A nanobody against an acyl carrier protein, followed mutation by mutation

The target is the acyl carrier protein from Nitrospirillum, a member of the small helical family that carries growing acyl chains during fatty acid synthesis.
Target sequence: MDDIPARIRRIVVRQLGVPEDALSNDMSFVDDLGADSLDAMEMVLAFEGEFGCPISDEAIRKMITVRDAASYIAANQ
The binder is a nanobody, and this is where it starts: QVQLQESGGGLVQPGGSLRLSCAASGRTSHGYLRSWFRQAPGKEREFVATATGLAGRIFYADSVQGRFTVSRDNAKNTVYLQMNSLKPEDTAVYYCAIFVRISRNIWADYWGQGTQVTVSS

Predicted structure:
């Protein structure tokens, strides 16, 4: 019903500037897209704001890809 | 600055194979994507495949998964797209592109001129 992966992709595109057409849901934010720690913090804040869902430090460490973020958000709605 | 040249396009029958090449010259920075896109007449450009970083993980569009393979020759700064089991719907101009992250939220993009692939009996 809710298109959580699409919403997460839009945040990633906005925060990292990566071209949406070149973004795969299975790319690592760090290893494939070059996100640094500030990028990661800003993305997590944006995810929390978009979905109304707190994201713990432990969850952040496991949130490597768009698909990971989508799975977490879906499980915590 | 980066310049790209595609080659290897052509006419092939359904079920046939082609290998495209994308040779790059100039500098690239960290965090780049080396991608293949295609555009059929009257359609929007669509993603085909990408290789990431120097070590290069490879990601494919669902429509080509299992039929297309990306490989690299780092000594020649060239990325290849091996296209097998070609179908008429693969007919398009194929473009290679490089996306390079130049600042925290800005990417520069570089595109080749394109190479025509036609799959027809």
């Amino acid at each position: 019903m809710d298109d959580i992966p699409a919403r997460i992709r839009r945040i990633v595109v906005r925060q990292l500037g990566v071209p949406e057409d070149a973004l795969s849901n299975d790319m690592s934010f760090v290893d494939d897209l070059g996100a640094d720690s500030l990028d990661a913090m800003e993305m997590v804040l944006a995810f929390e704001g978009e979905f109304g869902c707190p994201i713990s430090d432990e969850a952040i460490r496991k949130m490597i890809t768009v698909r990971d973020a989508a799975s977490y958000i879906a499980a915590n709605q | 600055q980066v310049q790209l040249q595609e080659s290897g396009g052509g006419l092939v029958q359904p079920g046939g194979s082609l290998r495209l090449s994308c040779a790059a010259s100039g500098r690239t920075s960290h965090g780049y994507l080396r991608s293949w896109f295609r555009q059929a007449p009257g359609k929007e450009r669509e993603f085909v495949a990408t290789a990431t970083g120097l070590a290069g993980r490879i990601f494919y569009a669902d429509s080509v998964q299992g039929r297309f393979t990306v490989s690299r020759d780092n000594a020649k700064n060239t990325v290849y797209l091996q296209m097998n089991s070609l179908k008429p719907e693969d007919t398009a101009v194929y473009y290679c592109a490089i996306f390079v992250r130049i600042s925290r939220n800005i990417w520069a993009d570089y595109w080749g001129q394109g190479t025509q692939v036609t799959v027809s009996s």

All the structures here are models, and whether each change strengthens, weakens or preserves binding was also judged by computation, not by experiment. Numbering simply runs along each chain, so it does not follow an antibody scheme.

The site on the target runs from the end of one helix (Arg14 to Leu16) through the loops around Gly17 to Pro19 and Ser24 to Ser28, then on to Glu42. It mixes greasy patches (Leu16, Pro19, Ala22, Met27, Leu33, Leu38) with many acids (Asp21, Asp26, Asp31, Asp32, Asp36, Asp39, Glu42). In the starting model, the binder's Leu33, Phe59, Phe99 and Trp107 cover the greasy parts, while its Arg57, Arg101 and Arg104 pair with acids.

Predicted affinity class for L33Q + F59N + R104Q: compromised. In the starting design, Leu33 (CDR1) sits against the target's Ala22 and Met27, Phe59 (CDR2) covers Ser24, Asp26, Met27 and Asp32, and Arg104 (CDR3) forms a salt bridge with Asp39. The variant has no reliably modelled placement, so its new contacts can't be read. Swapping two greasy side chains and a charge for neutral polar groups probably weakens the fit, but the three mutations can't be separated. The starting design stays.

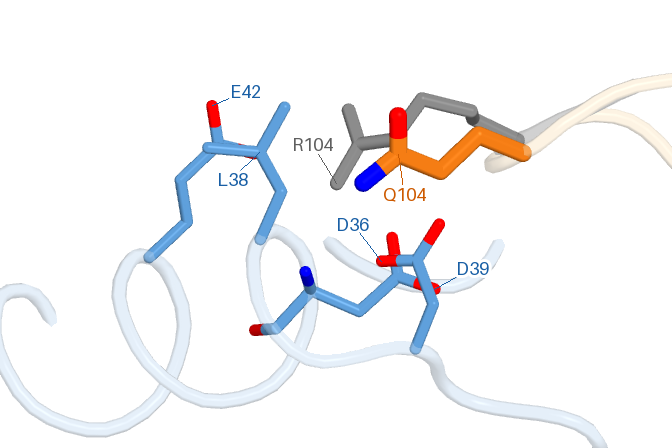
R104Q laid onto the earlier design's pose, with the old side chain gray, the new one orange and the target's Asp36, Leu38, Asp39 and Glu42 blue. Throughout, dashed lines are the polar contacts of just the one model drawn; the text goes by what most predictions agree on, which may be fewer bonds.

Here is the computed call for R57Y + F59W + R104Y: binding is down. Arg57 (CDR2) had a salt bridge with the target's Asp32, and Arg104 had one with Asp39; tyrosine can make neither. Phe59 becomes a larger aromatic. Again the model finds no dependable placement, so how the blame divides among the three is unknown. The starting design is kept.

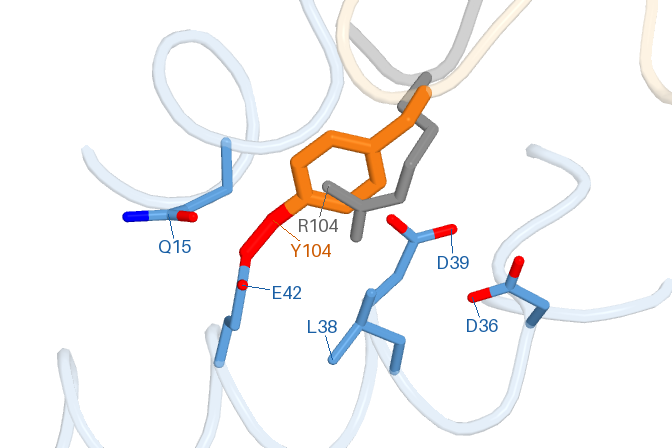
R104Y with the target's Gln15, Asp36, Leu38, Asp39 and Glu42.

If you make A55T + V100Q + R101K in this binder, predicted binding to the target goes up. Ala55 (CDR2) touched nothing steadily, whereas Thr55 lies against the target's Asp31 and hydrogen-bonds to Asp32. In CDR3, Lys101 gives up the salt bridge with Asp39 but hydrogen-bonds to the backbone of Leu33 and Gly34; Gln100 makes no steady contact. Thr52 loses its hydrogen bond to Asp32. The new polar contact at 55 may help, though the credit belongs to the set. This becomes the best design so far.

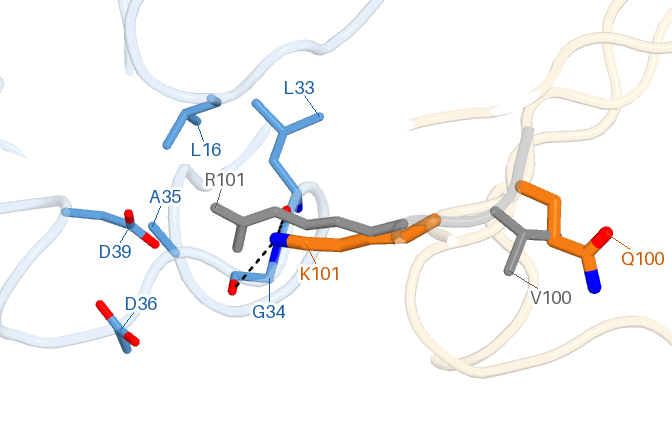
R101K and V100Q with the target's Leu16, Leu33, Gly34, Ala35, Asp36 and Asp39.

In the T50N + I106P + W107V variant, predicted recognition of the target is far poorer. Trp107 (CDR3) had covered the target's Gly17, Val18 and Pro19 and hydrogen-bonded to the backbone of Leu16, while Thr50 (CDR2) and Ile106 (CDR3) only grazed Met27 and Leu16. No trustworthy pose remains to compare. Valine is much smaller than tryptophan and cannot form that hydrogen bond, a likely part of the loss, but the other two mutations may share in it. The previous design carries on.

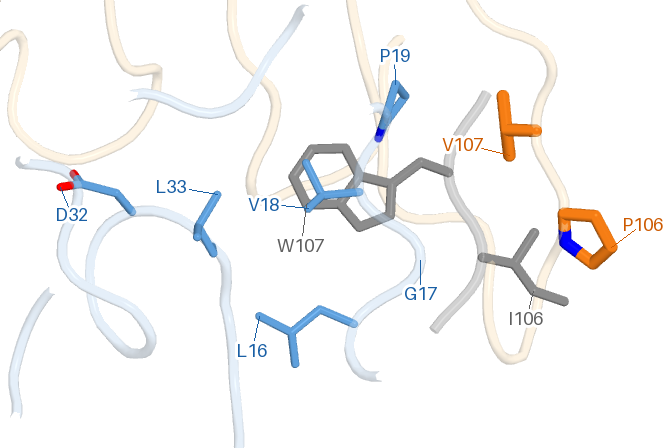
W107V and I106P laid onto the earlier design's pose, with the target's Leu16, Gly17, Val18, Pro19, Asp32 and Leu33.

What is modeled next is T52A, and it appears to enhance binding to the target. Residue 52 (CDR2) rests on the target's Asp32 before and after. Thr55 now also packs against Asp32, while Arg104 loses its packing on Asp39. Since this mutation stands alone, the predicted gain is its own; perhaps the smaller side chain gives Thr55 more room. T52A is carried forward.

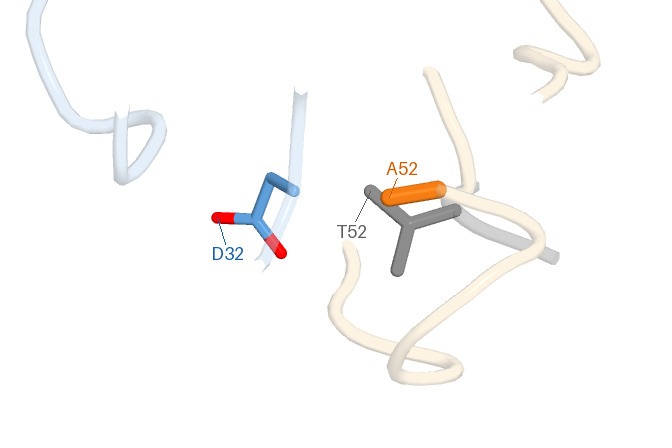
T52A with the target's Asp32.

The binder with G31V + D109E is predicted to outbind the best design so far. Gly31 (CDR1) had no steady contact; Val31 lies against the target's Leu33 and Gly34. Glu109 (CDR3) merely grazes Pro19, where Asp109 had nothing steady, and Trp107 now reaches Leu33 too. Added greasy surface beside Leu33 is a plausible source of the gain, but the pair was tested together. Both mutations are kept.

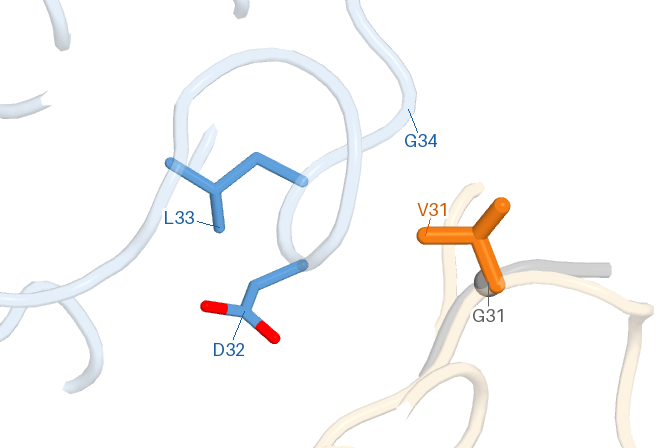
G31V with the target's Asp32, Leu33 and Gly34.

Predicted affinity class for A108Y: unaltered. Position 108 (CDR3) has no steady contact with the target as alanine or as tyrosine, so even a large aromatic ring finds nothing to hold there. The best design so far keeps Ala108.

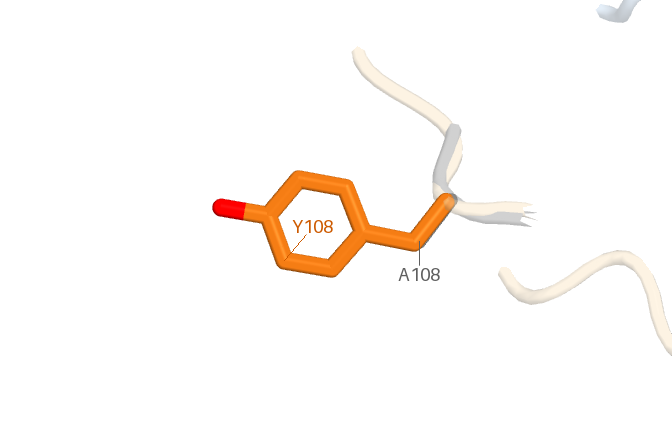
A108Y, with no target residue close enough to be drawn.

Here is the computed call for G53A: binding is flat. Residue 53 (CDR2) makes no steady contact before or after, and one extra methyl group changes little. Gly53 remains.

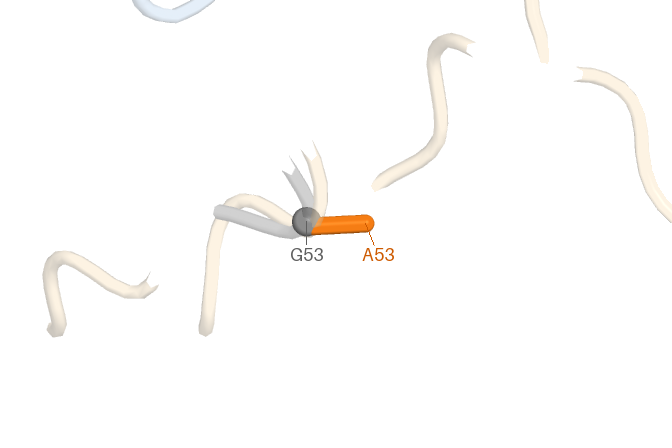
G53A, with no target residue close enough to be drawn.

If you make R104N in this binder, predicted binding to the target stays about put. That is surprising, because Arg104 had salt bridges with the target's Asp36, Asp39 and Glu42 and packed on Leu38, while Asn104 only grazes Asp39. Lys101 also loses its hydrogen bond to the backbone of Leu33. The contacts don't explain why so much can go at so little predicted cost. Arg104 stays in the best design so far.

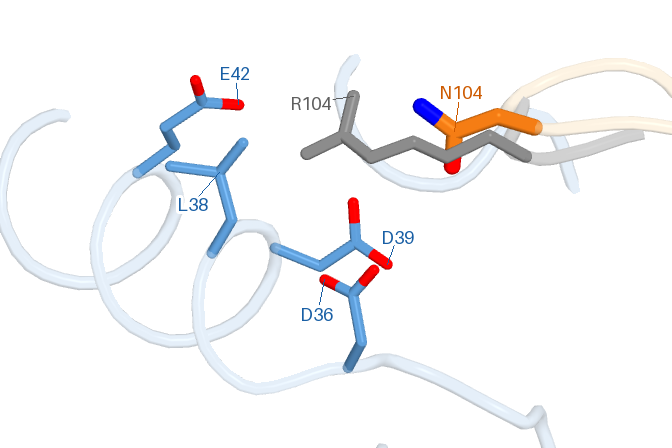
R104N with the target's Asp36, Leu38, Asp39 and Glu42.

In the L54I + T55V + R57Y variant, predicted recognition of the target is far poorer. All three CDR2 positions lose steady contact: residue 54 its light touch on the target's Asp31, residue 55 its packing on Asp31 and hydrogen bond to Asp32, and residue 57 its salt bridge with Asp32. Valine lacks threonine's hydroxyl and tyrosine lacks arginine's charge, so the acids probably lose their partners, though the shares can't be told apart. The earlier design stands.

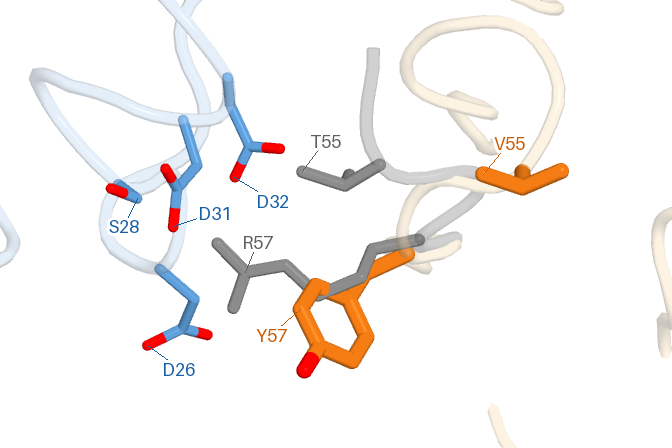
R57Y and T55V with the target's Asp26, Ser28, Asp31 and Asp32.

What is modeled in this case is L54R + N105R + I106R, and it appears to enhance binding to the target. Arg105 (CDR3) changes most: where Asn105 only brushed Gln15, Leu16 and Gly17, it packs on Gln15 and Leu16, hydrogen-bonds to Gln15's side chain and backbone, and forms a salt bridge with Glu42. Arg54 and Arg106 make only light contacts, and Lys101 loses its hydrogen bond to Leu33's backbone. Extra positive charge plausibly suits so acidic a surface, but no single arginine can claim the gain. All three go forward.

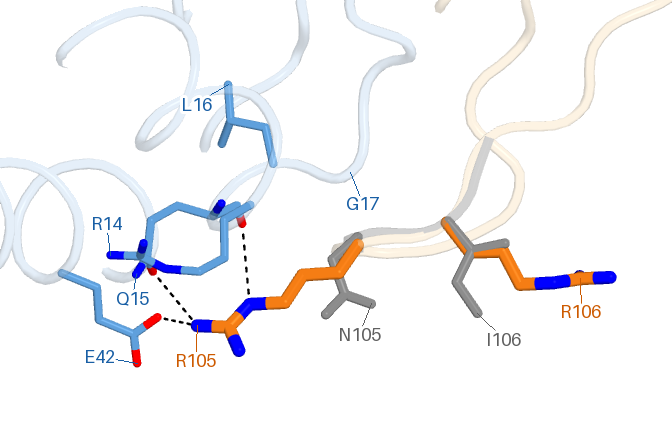
N105R and I106R with the target's Arg14, Gln15, Leu16, Gly17 and Glu42.

The binder with R105G + A108S is predicted to match the best design so far. Gly105 keeps only a faint touch on the target's Leu16 and Gly17, losing the hydrogen bonds to Gln15 and the salt bridge with Glu42. Ser108, like Ala108, contacts nothing steadily. The contact losses would suggest a penalty, yet none is predicted. Arg105 and Ala108 remain.

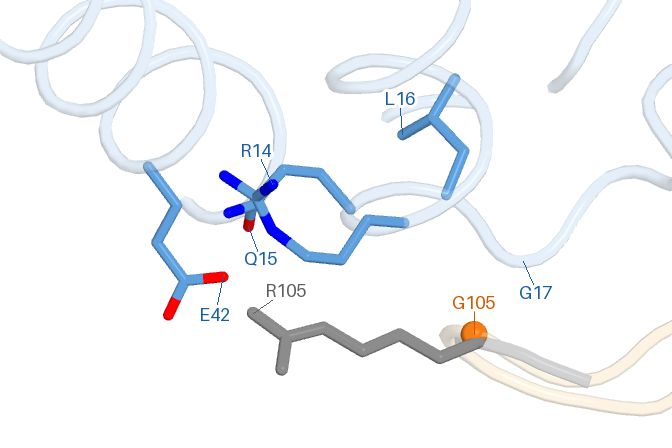
R105G with the target's Arg14, Gln15, Leu16, Gly17 and Glu42.

Predicted affinity class for A52G + K101E: compromised. Gly52 only brushes the target's Asp32, and Thr55 loses its packing there. Glu101 no longer hydrogen-bonds to Gly34's backbone, and Glu109 now lies near Asp21, a like charge. Phe99 gains packing on Asp21, evidently not enough to compensate. A negative charge at 101 probably sits badly among the target's acids, though A52G may contribute. Neither mutation is kept.

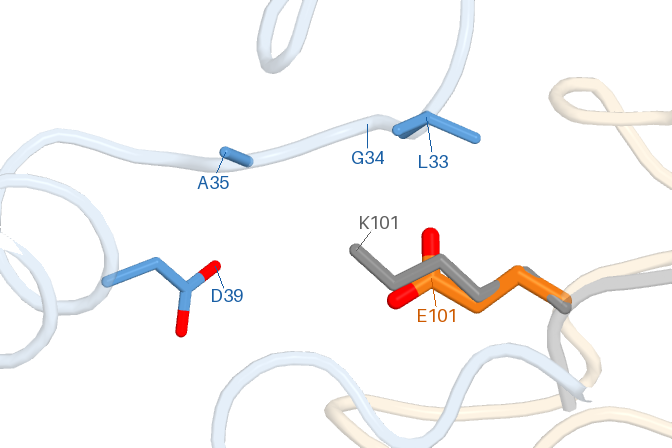
K101E with the target's Leu33, Gly34, Ala35 and Asp39.

Here is the computed call for R34S + R105G: binding is flat. Residue 34 (CDR1) has no steady contact either way, so losing its charge costs nothing visible. Gly105 again leaves just a light touch on the target's Gln15, Leu16 and Gly17. The best design so far is unchanged.

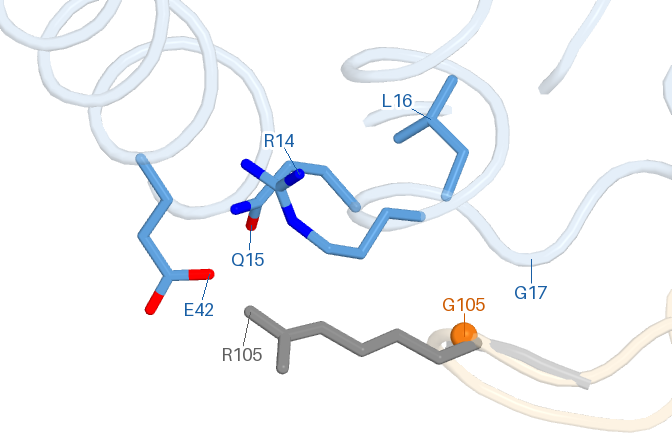
R105G, from the variant that also carries R34S, with the target's Arg14, Gln15, Leu16, Gly17 and Glu42.

If you make R105G alone in this binder, predicted binding to the target stays about put. With no companion to mask an effect, Arg105's contacts with the target's Gln15, Leu16 and Glu42 look dispensable in this design. Perhaps a flexible, solvent-exposed arginine gains little overall from its pairings. Arg105 is nonetheless retained.

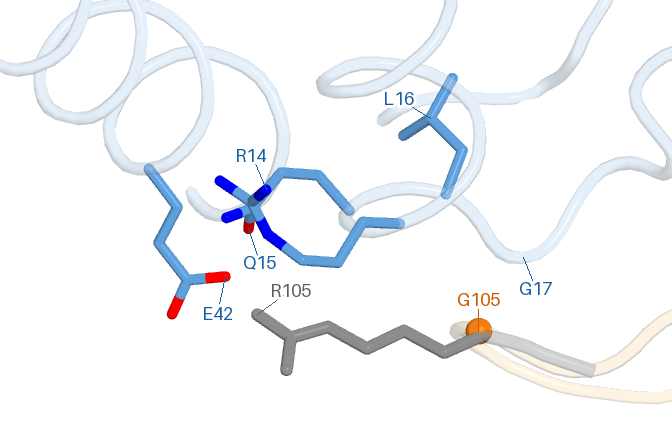
R105G as a single mutation, with the target's Arg14, Gln15, Leu16, Gly17 and Glu42.

In the R57S + I102V + R105G variant, predicted recognition of the target is essentially intact. Arg57 had a salt bridge with the target's Asp32 and a hydrogen bond to Asp26's backbone; Ser57 only grazes Asp32. Residue 102 (CDR3) contacts nothing steadily in either form. Small, polar serine seems tolerated at 57, so losing that charge need not be costly. The best design so far stays as it was.

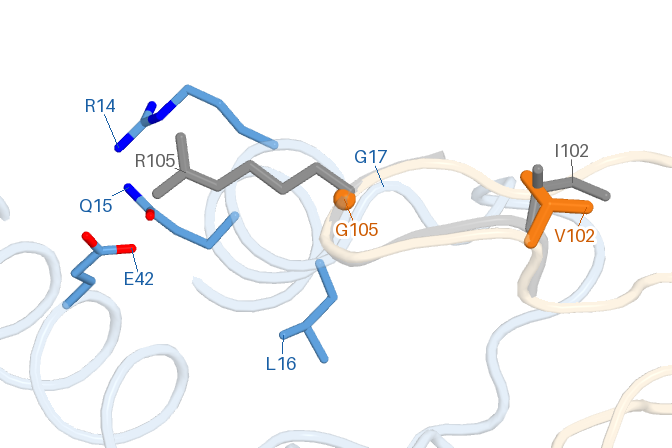
R105G and I102V with the target's Arg14, Gln15, Leu16, Gly17 and Glu42.

What is modeled here is F59S + F99V + R105N, and it appears to impair binding to the target severely. Phe59 had covered the target's Ser24, Asp26, Met27 and Asp32, and Phe99 (CDR3) its Pro19 and Ala22. The variant has no dependable pose. Because removing Arg105's side chain costs little on its own, the loss of two aromatic rings is the likelier cause, though neither was tested singly. Both phenylalanines stay.

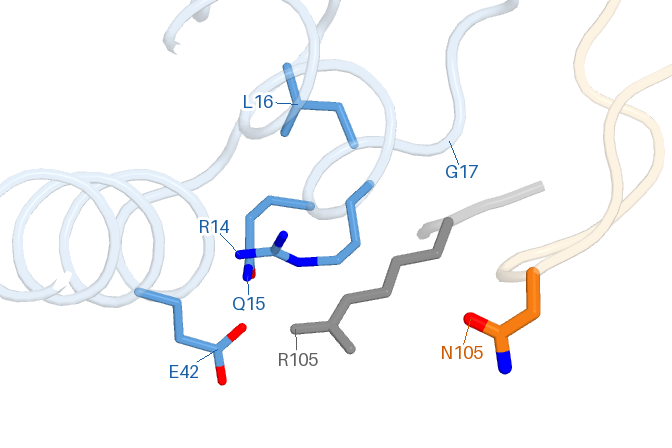
R105N laid onto the earlier design's pose, with the target's Arg14, Gln15, Leu16, Gly17 and Glu42.

The binder with V31I + F59Y + E109L is predicted to underperform the best design so far. Ile31 loses the contacts Val31 had with the target's Leu33 and Gly34. Tyr59 keeps Ser24, Asp26 and Met27 but not Asp32, and Leu109 gains packing on Pro19. Elsewhere, Thr55 loses packing on Asp32, Arg57 its hydrogen bond to Asp26's backbone, and Phe99 its packing on Pro19. These losses plausibly outweigh the one gain, but the three mutations can't be ranked. None is adopted.

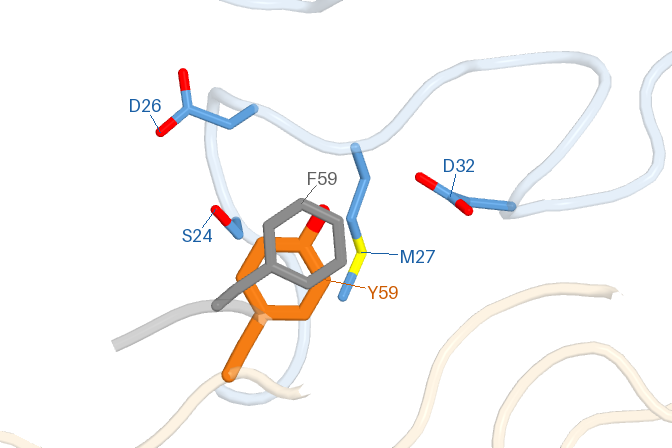
F59Y with the target's Ser24, Asp26, Met27 and Asp32.

The overall best is therefore the design carrying G31V, T52A, L54R, A55T, V100Q, R101K, N105R, I106R and D109E, predicted to bind far better than the starting nanobody: QVQLQESGGGLVQPGGSLRLSCAASGRTSHVYLRSWFRQAPGKEREFVATAAGRTGRIFYADSVQGRFTVSRDNAKNTVYLQMNSLKPEDTAVYYCAIFQKISRRRWAEYWGQGTQVTVSS

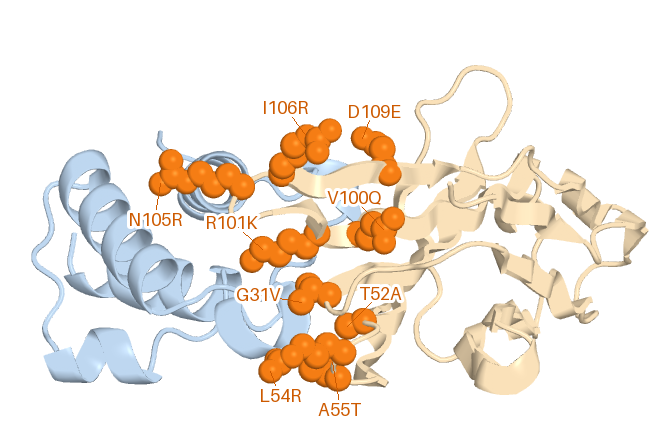
The whole final complex, target pale blue and binder pale orange, with the side chains that differ from the start as orange spheres.

What does this target want from a binder? The predictions favor a greasy, largely aromatic core: Phe59 over Met27 and its neighbors, Phe99 on Pro19 and Ala22, Trp107 along Gly17 to Pro19, and Leu33 on Ala22 and Met27. Every variant that changes one of these is predicted to be worse, though always with other mutations alongside. Around that core, they favor a small alanine at 52, the one gain tied to a single mutation, with Thr55 beside it to hydrogen-bond to Asp32, and Val31 against Leu33 and Gly34.

Positive charge suits the acidic rim, but no single arginine looks essential: asparagine at 104 and glycine at 105 are each tolerated alone, and serine at 57 is tolerated in company. Tyrosine at 57 appears only in variants that do worse. The predictions advise against shrinking or polarizing the core, and against placing an acid at 101, with the caution that K101E was tested only with A52G. Positions 53 and 108 accept change but offer little to gain.